Variants of a minibinder against a Planctomycetota acylphosphatase

The target is an acylphosphatase from Planctomycetota, with the sequence: MMRRRLIYHGRVQGVGFRYTVRSIARRHAVIGWVKNLPEGTVELVVEAEAAEMAGFLADVAARFEGHIDSTDDLSPGDEPLSGFSIRH

The starting design is a 91-residue minibinder: LIKKLLKKLRKLVKKLRKLVNKYVGQGDYGDEAFAEVQAVMDQAIAVAEEILEEGANEAELNESERLFSEAVDLHKKMFFGHKRYKKALAQ

Modelled complex:
């Protein structure tokens, strides 16, 4: 079981990113949330087994190929997570 | 307001489906066909983002996600068809 905290940079707001991530999360055994940040980036906190994490992140990258310029991998928090949601 | 936005999203997905089926069904296509489909996709993106900003409830979010997921899958078909045409010509 692992938790990742990612910041996506690029053309990632106003492109349906949060909707698509939540939709992909329904097809993987993952929990967490996705949120737009004021600076035009997207923050993702996701927790899953390693194989599900890899598949989930690969699907996100494939769907937004050409939109994501870079991704920061930050220290995850330890807050309790339940389901997968869009935060505001 | 969310009900109107969902209705608009349904119409946009229907339009996207027709255009994508037309161009993918014809085989290879150029930049003009891709641009036409992209314009409809851009409208769908804008409506989906507006649904989020208006504070859709769980049921409304699930419906909008289902519709938008179909739009993404349809749009992806155009991207792959466009690449095949350009890849074949580049060889």
């Amino acid at each position: 079981m692992m938790r990742r905290r990612l910041i996506y940079h690029g053309r990632v707001q106003g492109v349906g990113f949060r909707y698509t991530v939540r939709s992909i999360a329904r097809r993987h055994a993952v929990i967490g949330w996705v949120k737009n940040l004021p600076e035009g980036t997207v923050e993702l906190v996701v927790e899953a087994e390693a194989a599900e994490m890899a598949g989930f992140l690969a699907d996100v990258a494939a769907r937004f190929e050409g939109h994501i310029d870079s991704t920061d991998d930050l220290s995850p928090g330890d807050e309790p997570l339940s389901g997968f949601s869009i935060r505001h | 307001l969310i009900k109107k936005l969902l209705k608009k999203l349904r119409k946009l997905v229907k339009k996207l489906r027709k255009l994508v089926n037309k161009y993918v069904g014809q085989g290879d296509y150029g930049d003009e066909a891709f641009a036409e489909v992209q314009a409809v996709m851009d409208q769908a993106i804008a409506v989906a983002e507006e649904i989020l900003e208006e504070g859709a409830n769980e049921a409304e979010l699930n419906e909008s996600e289902r519709l938008f997921s179909e739009a993404v899958d349809l749009h992806k078909k155009m991207f792959f068809g466009h690449k095949r045409y350009k890849k074949a010509l580049a060889q």

All structures and binding outcomes described here are computed predictions, and none comes from an experiment.

The first mutant carries E65->R. In helix 3 of the binder, E65 lies against target Y19 and R22 and forms salt bridges with R22 and R26. Compared with the template (the best design so far, here the starting one), this mutant shows a loss of predicted affinity. The model cannot place it reliably, so its contacts are unknown, but reversing the charge probably turns attraction to the target arginines into repulsion. The edit is dropped.

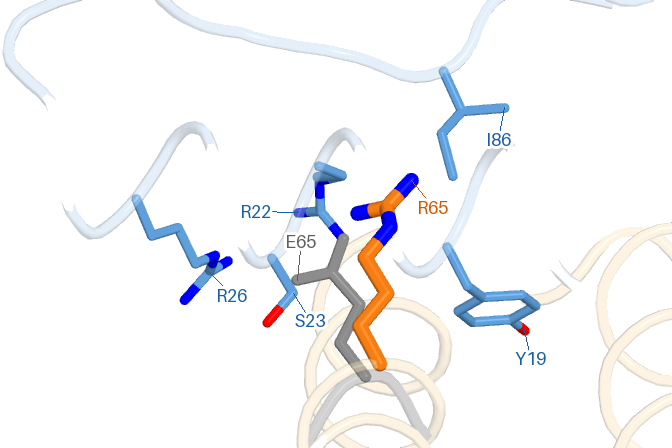
E65->R overlaid on the template's pose near target Y19, R22 and R26, with the old side chain gray, the new one orange and target residues blue. In every panel, a dashed line is a polar contact in that particular model; the discussion ignores those that don't recur across predictions.

F68->E replaces a helix 3 phenylalanine that rests on target G16 and Y19. The result is poorer predicted binding, and F68 stays. No dependable pose emerges. A ring can cover the exposed backbone of a glycine and meet a neighboring tyrosine, whereas a carboxylate is likely costly to bury there.

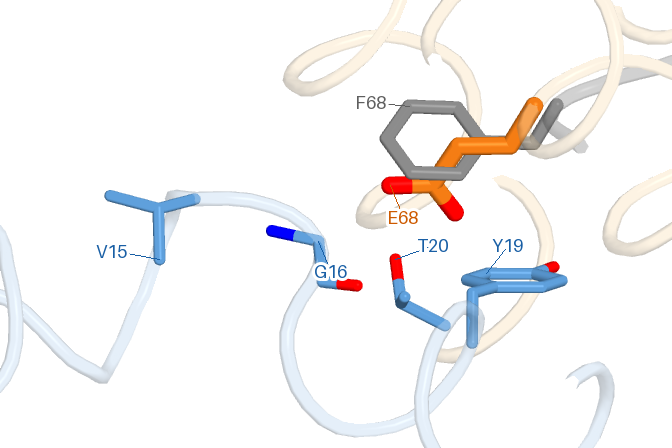
F68->E overlaid on the template's pose, with target V15, G16, Y19 and T20.

E65->K returns to the binder glutamate that pairs with target R22 and R26. Upon this edit, the complex is predicted to form less readily, and E65 is retained. The bound arrangement is again uncertain. That lysine and arginine both do worse suggests that the difficulty lies in their shared positive charge.

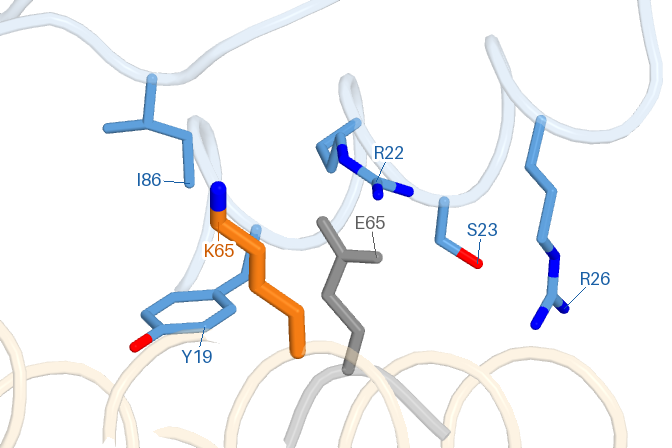
E65->K beside target Y19, R22, S23 and R26.

E49->S alters helix 2, where the binder's glutamate touches target G14, hydrogen-bonds to the backbone of G16 and forms a salt bridge with R18. On its own, this mutant is expected to bind less tightly than the template and is set aside. Its placement is unresolved, but a neutral serine presumably gives up the attraction of an acidic group to target R18.

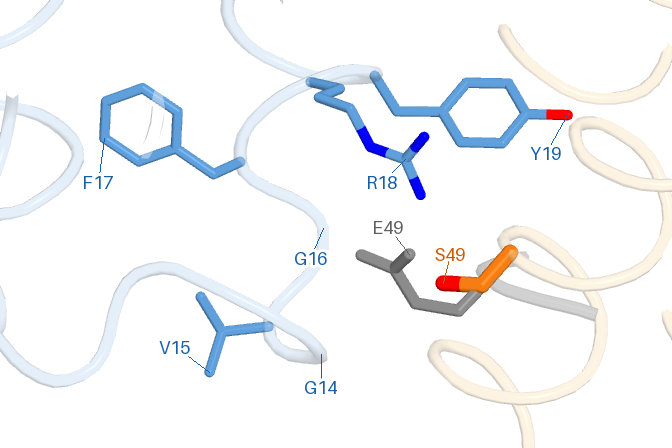
E49->S with target G14, G16, R18 and their neighbors.

The next edit, I51->S, concerns a helix 2 isoleucine that only grazes target Y19. Predicted binding worsens, so I51 stays. The mutant has no trustworthy pose, and so marginal a contact does not explain the loss. The isoleucine may support the binder's own fold, which a small polar residue would do less well.

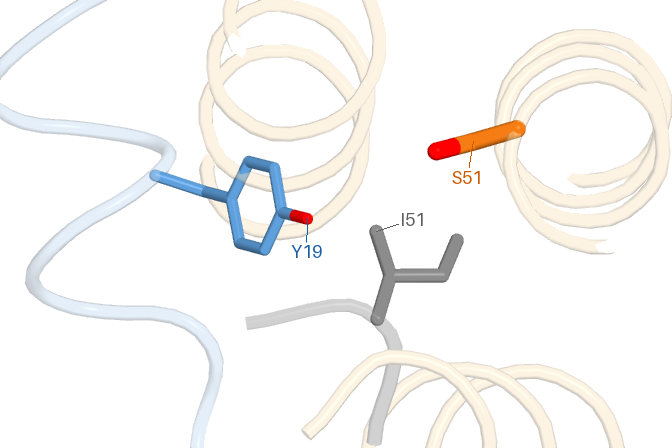
I51->S overlaid on the template's pose near target Y19.

A48->M enlarges a helix 2 alanine that sits against target Y19 and hydrogen-bonds to it through the backbone. The computed verdict is no real difference, and the template is unchanged. Without a well-defined complex, it is unclear how the methionine is accommodated.

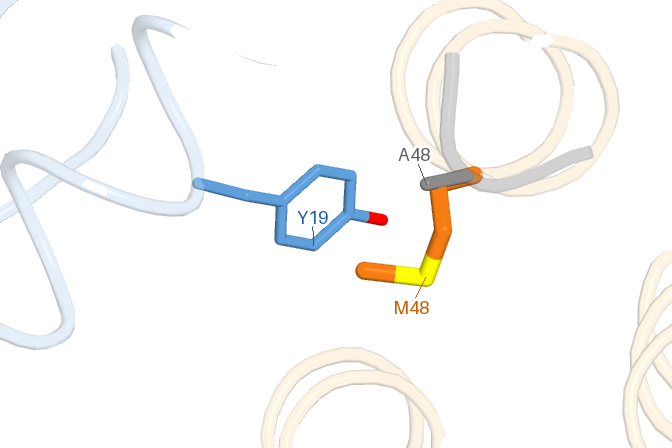
A48->M beside target Y19.

L52->I exchanges a helix 2 leucine, in contact with target Y19 and I86, for its isomer. Relative to the template, the binder shows a large gain in predicted affinity and becomes the new template. I52 keeps both contacts, reaches target R18 and makes a backbone hydrogen bond to target H88. Elsewhere, binder S69 loses its hydrogen bond to target S23, and binder V72 leaves target R63. A side chain that branches at the beta carbon, close to the backbone, may fit the surface around Y19 better.

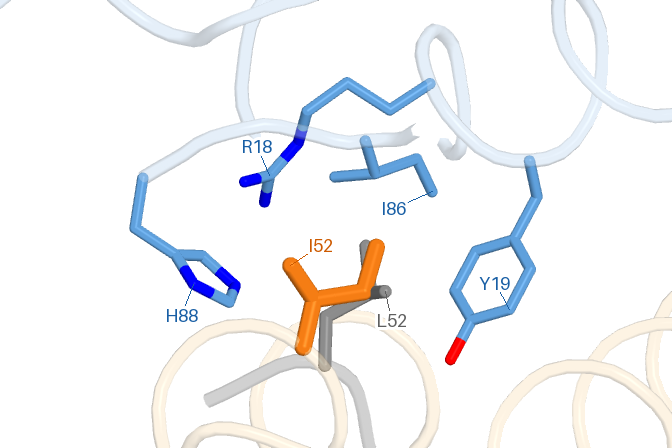
L52->I among target R18, Y19, I86 and H88.

L61->E puts an acid in place of a helix 3 leucine that now only brushes target Y19 and R22. The outcome is much poorer predicted binding, and L61 is kept. E61 makes only a glancing contact with Y19 and forms no salt bridge. Binder E58 loses its salt bridge to target R22, while binder E65 gains a hydrogen bond to the backbone of target S23 but no longer lies against R26. In this pose, the added charge seems to unsettle its neighbors without finding a partner of its own.

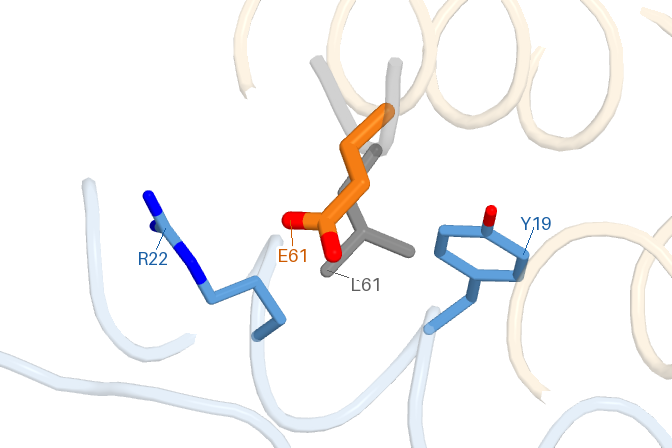
L61->E near target Y19 and R22.

K76->S shortens a helix 3 lysine whose positive charge lies close to that of target R63. With this edit the modelled complex forms more readily, and the mutant, which also carries I52, becomes the template. S76 hydrogen-bonds to target H67, and the binder shifts on the target. Binder Q38 now bonds to the backbone of target G14, binder M41 meets target V15, and binder I45 moves from V15 to G14. Binder A48 loses its backbone bond to target Y19, and binder E49 its contact with G14. Relief of the repulsion probably helps, as does a side chain small enough to allow the new pose.

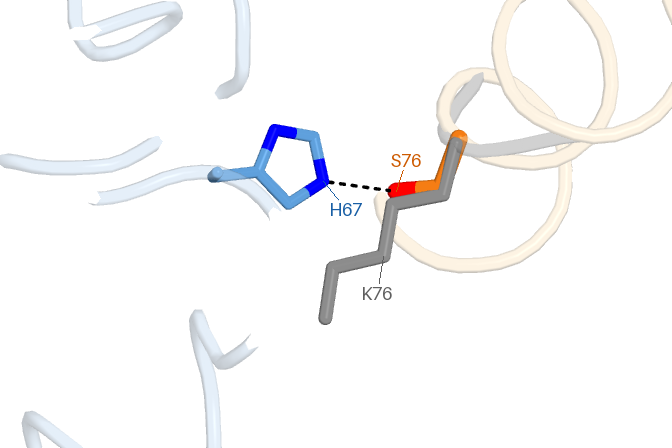
K76->S beside target H67, with the previous binder overlaid on the new pose.

F79->Y adds a hydroxyl to a helix 3 ring that leans on target R11. This mutant is expected to bind more tightly than the template, and the edit is carried forward. Y79 contacts target H67 as well as R11. On helix 2, binder F34 comes to rest against R11 and binder Q38 hydrogen-bonds to it. No hydrogen bond to the target appears for the hydroxyl itself, so the gain may come from fuller packing around the arginine.

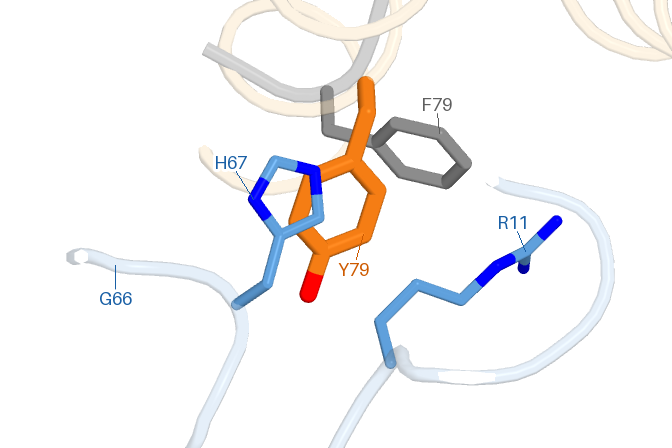
F79->Y with target R11, G66 and H67.

The edit examined next is Y79->K, which replaces the binder tyrosine lying against target R11 and H67. Predicted binding worsens sharply, and Y79 remains. K79 holds no lasting contact with the target, and the pose moves. Binder I45, A48 and E49 recover their earlier contacts with target V15, Y19 and G14, respectively, but binder F34 and Q38 release target R11, and Q38 also releases G14. Lysine lacks the flat face that phenylalanine and tyrosine offer an arginine, and its charge is likely repelled.

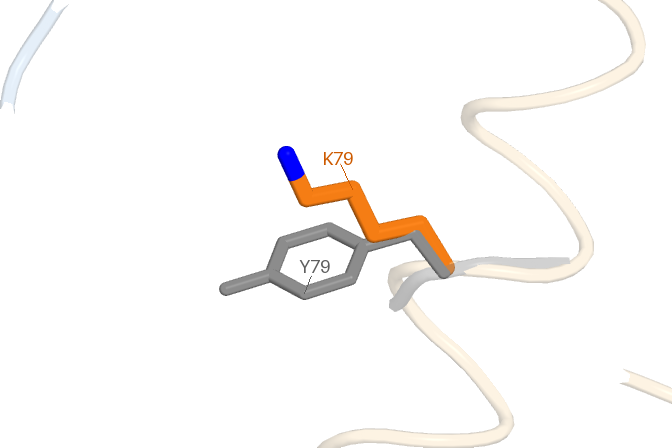
Y79->K with the previous binder overlaid on the new pose and no target residue near enough to draw.

S76->Q lengthens the binder serine that hydrogen-bonds to target H67, keeping it neutral and polar. The prediction is far worse binding, so S76 is retained. Q76 loses that bond and merely skims target R63. The pose shifts, with the same gains and losses along helix 2 as for Y79->K. Since glutamine is uncharged, avoiding repulsion is apparently not enough, and this position seems to need a short side chain.

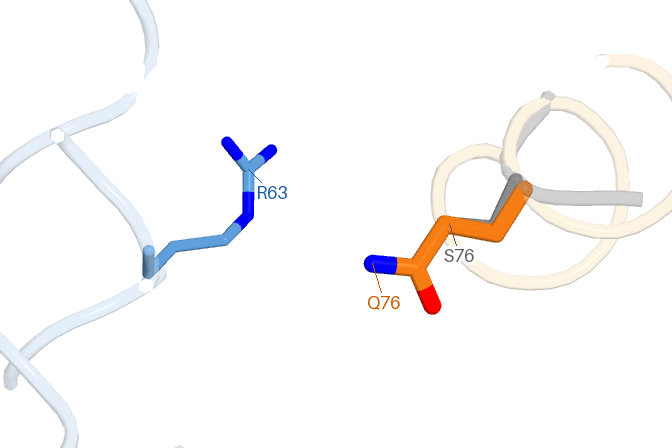
S76->Q near target R63, with the previous binder overlaid on the new pose.

I52->V trims the binder isoleucine, which in the current pose contacts target Y19 and R22. Against the template, the mutant shows essentially no change in predicted affinity and is not adopted. V52 keeps both contacts. Valine shares the beta branch of isoleucine, which supports the idea that shape near the backbone matters more here than an extra carbon.

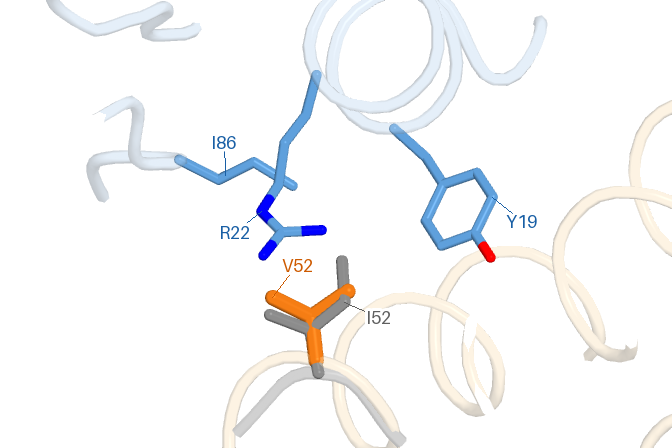
I52->V among target Y19, R22 and I86.

L61->D introduces a short acid at the binder leucine, which now rests on target R26. The net result is that predicted binding is about the same, and L61 stays. D61 still lies against R26 and forms salt bridges with target R22 and R26, which may only repay the cost of desolvating a charge and losing a good helix former. Unlike E61, it finds partners, but the two acids are tested on different templates, so length alone cannot be credited.

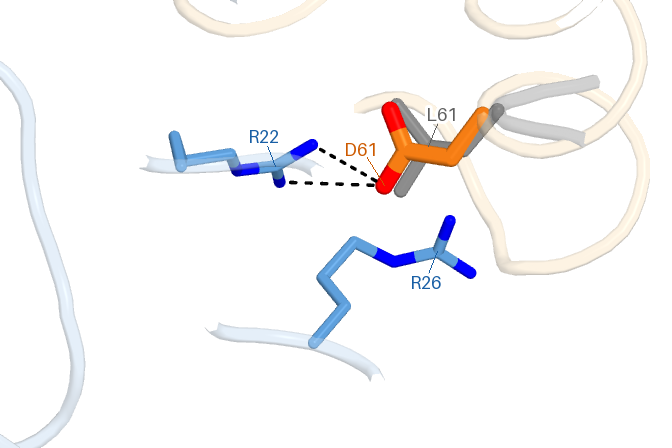
L61->D with target R22 and R26.

E49->D shortens the binder glutamate that now pairs with target R18 and touches I86. After this edit, the complex is predicted to form about as readily, and the template stands. D49 has only faint contacts with target R18, Y19, I86 and H88. Together with the serine mutant on the starting design, this suggests that a negative charge near R18 matters more than a particular salt bridge.

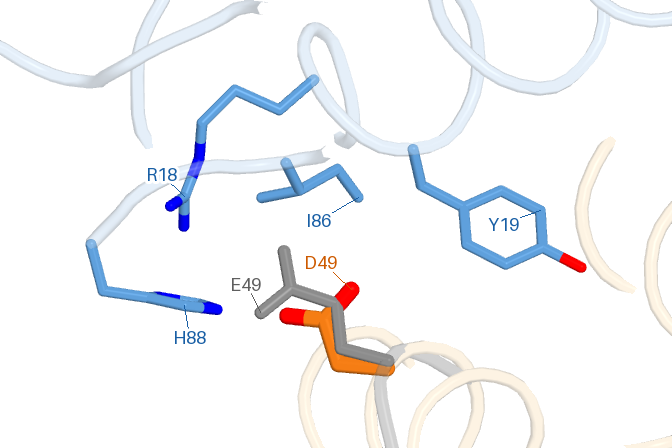
E49->D near target R18, Y19, I86 and H88.

F34->Y adds a hydroxyl to the helix 2 phenylalanine that lies against target R11. Taken alone, the mutant is expected to bind about as tightly as the template, and F34 is kept. Y34 hydrogen-bonds to R11 in place of the packing contact, apparently an even trade.

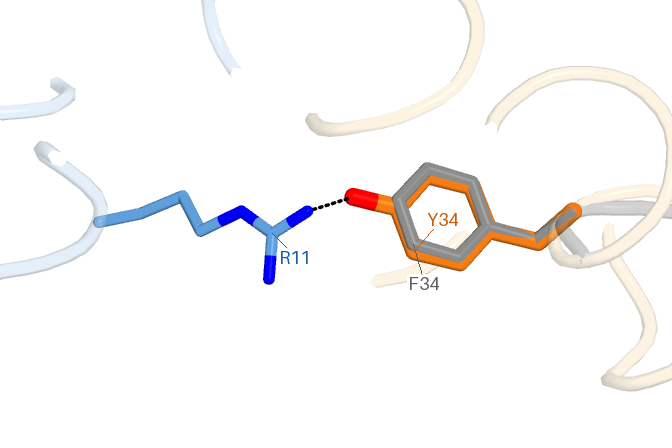
F34->Y beside target R11.

The best design overall carries L52->I + K76->S + F79->Y and is predicted to bind far better than the starting design, with a confidently modelled interface. Its sequence is: LIKKLLKKLRKLVKKLRKLVNKYVGQGDYGDEAFAEVQAVMDQAIAVAEEIIEEGANEAELNESERLFSEAVDLHSKMYFGHKRYKKALAQ

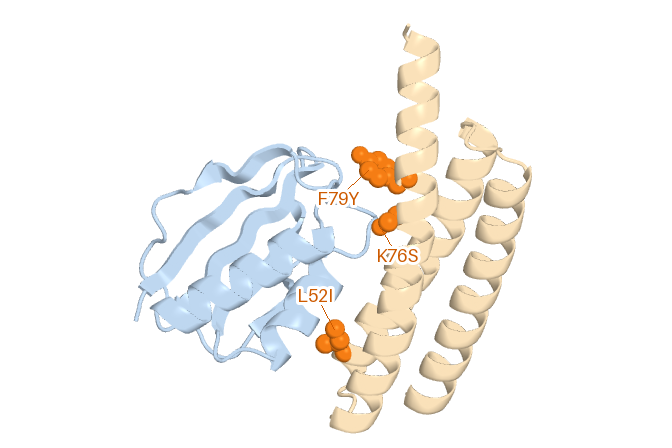
The whole final complex, with the target pale blue, the binder pale orange and the side chains that differ from the start as orange spheres.

The predictions favor a binder that uses helices 2 and 3 to surround target Y19 and cover the adjoining G14, V15 and G16 loop with mostly nonpolar side chains. Binder A48, I52 and F68 enclose the tyrosine and S64 hydrogen-bonds to it, while binder M41, I45 and H75 lie on the loop. Position 52 does best with a beta-branched residue, isoleucine or valine, and position 68 prefers its aromatic ring to an acid. Binder I51 is worth keeping despite its minimal contact.

The target's arginines call for acidic, polar or aromatic partners. In the final model, binder E49 pairs with target R18, binder E65 with target R26, and binder D73, which no edit tests, with target R63. Either acid serves at position 49. Target R11 is held by binder F34, Q38 and Y79, with tyrosine favored at 79 and either ring accepted at 34. A small serine at binder position 76 suits target H67.

The predictions disfavor positive charge at binder positions 65, 76 and 79, a long side chain at 76, and serine at 49 or 51. Extra acid is not automatically useful even on so basic a surface: at position 61, aspartate only matches leucine, and glutamate is far worse in the template where it is tried.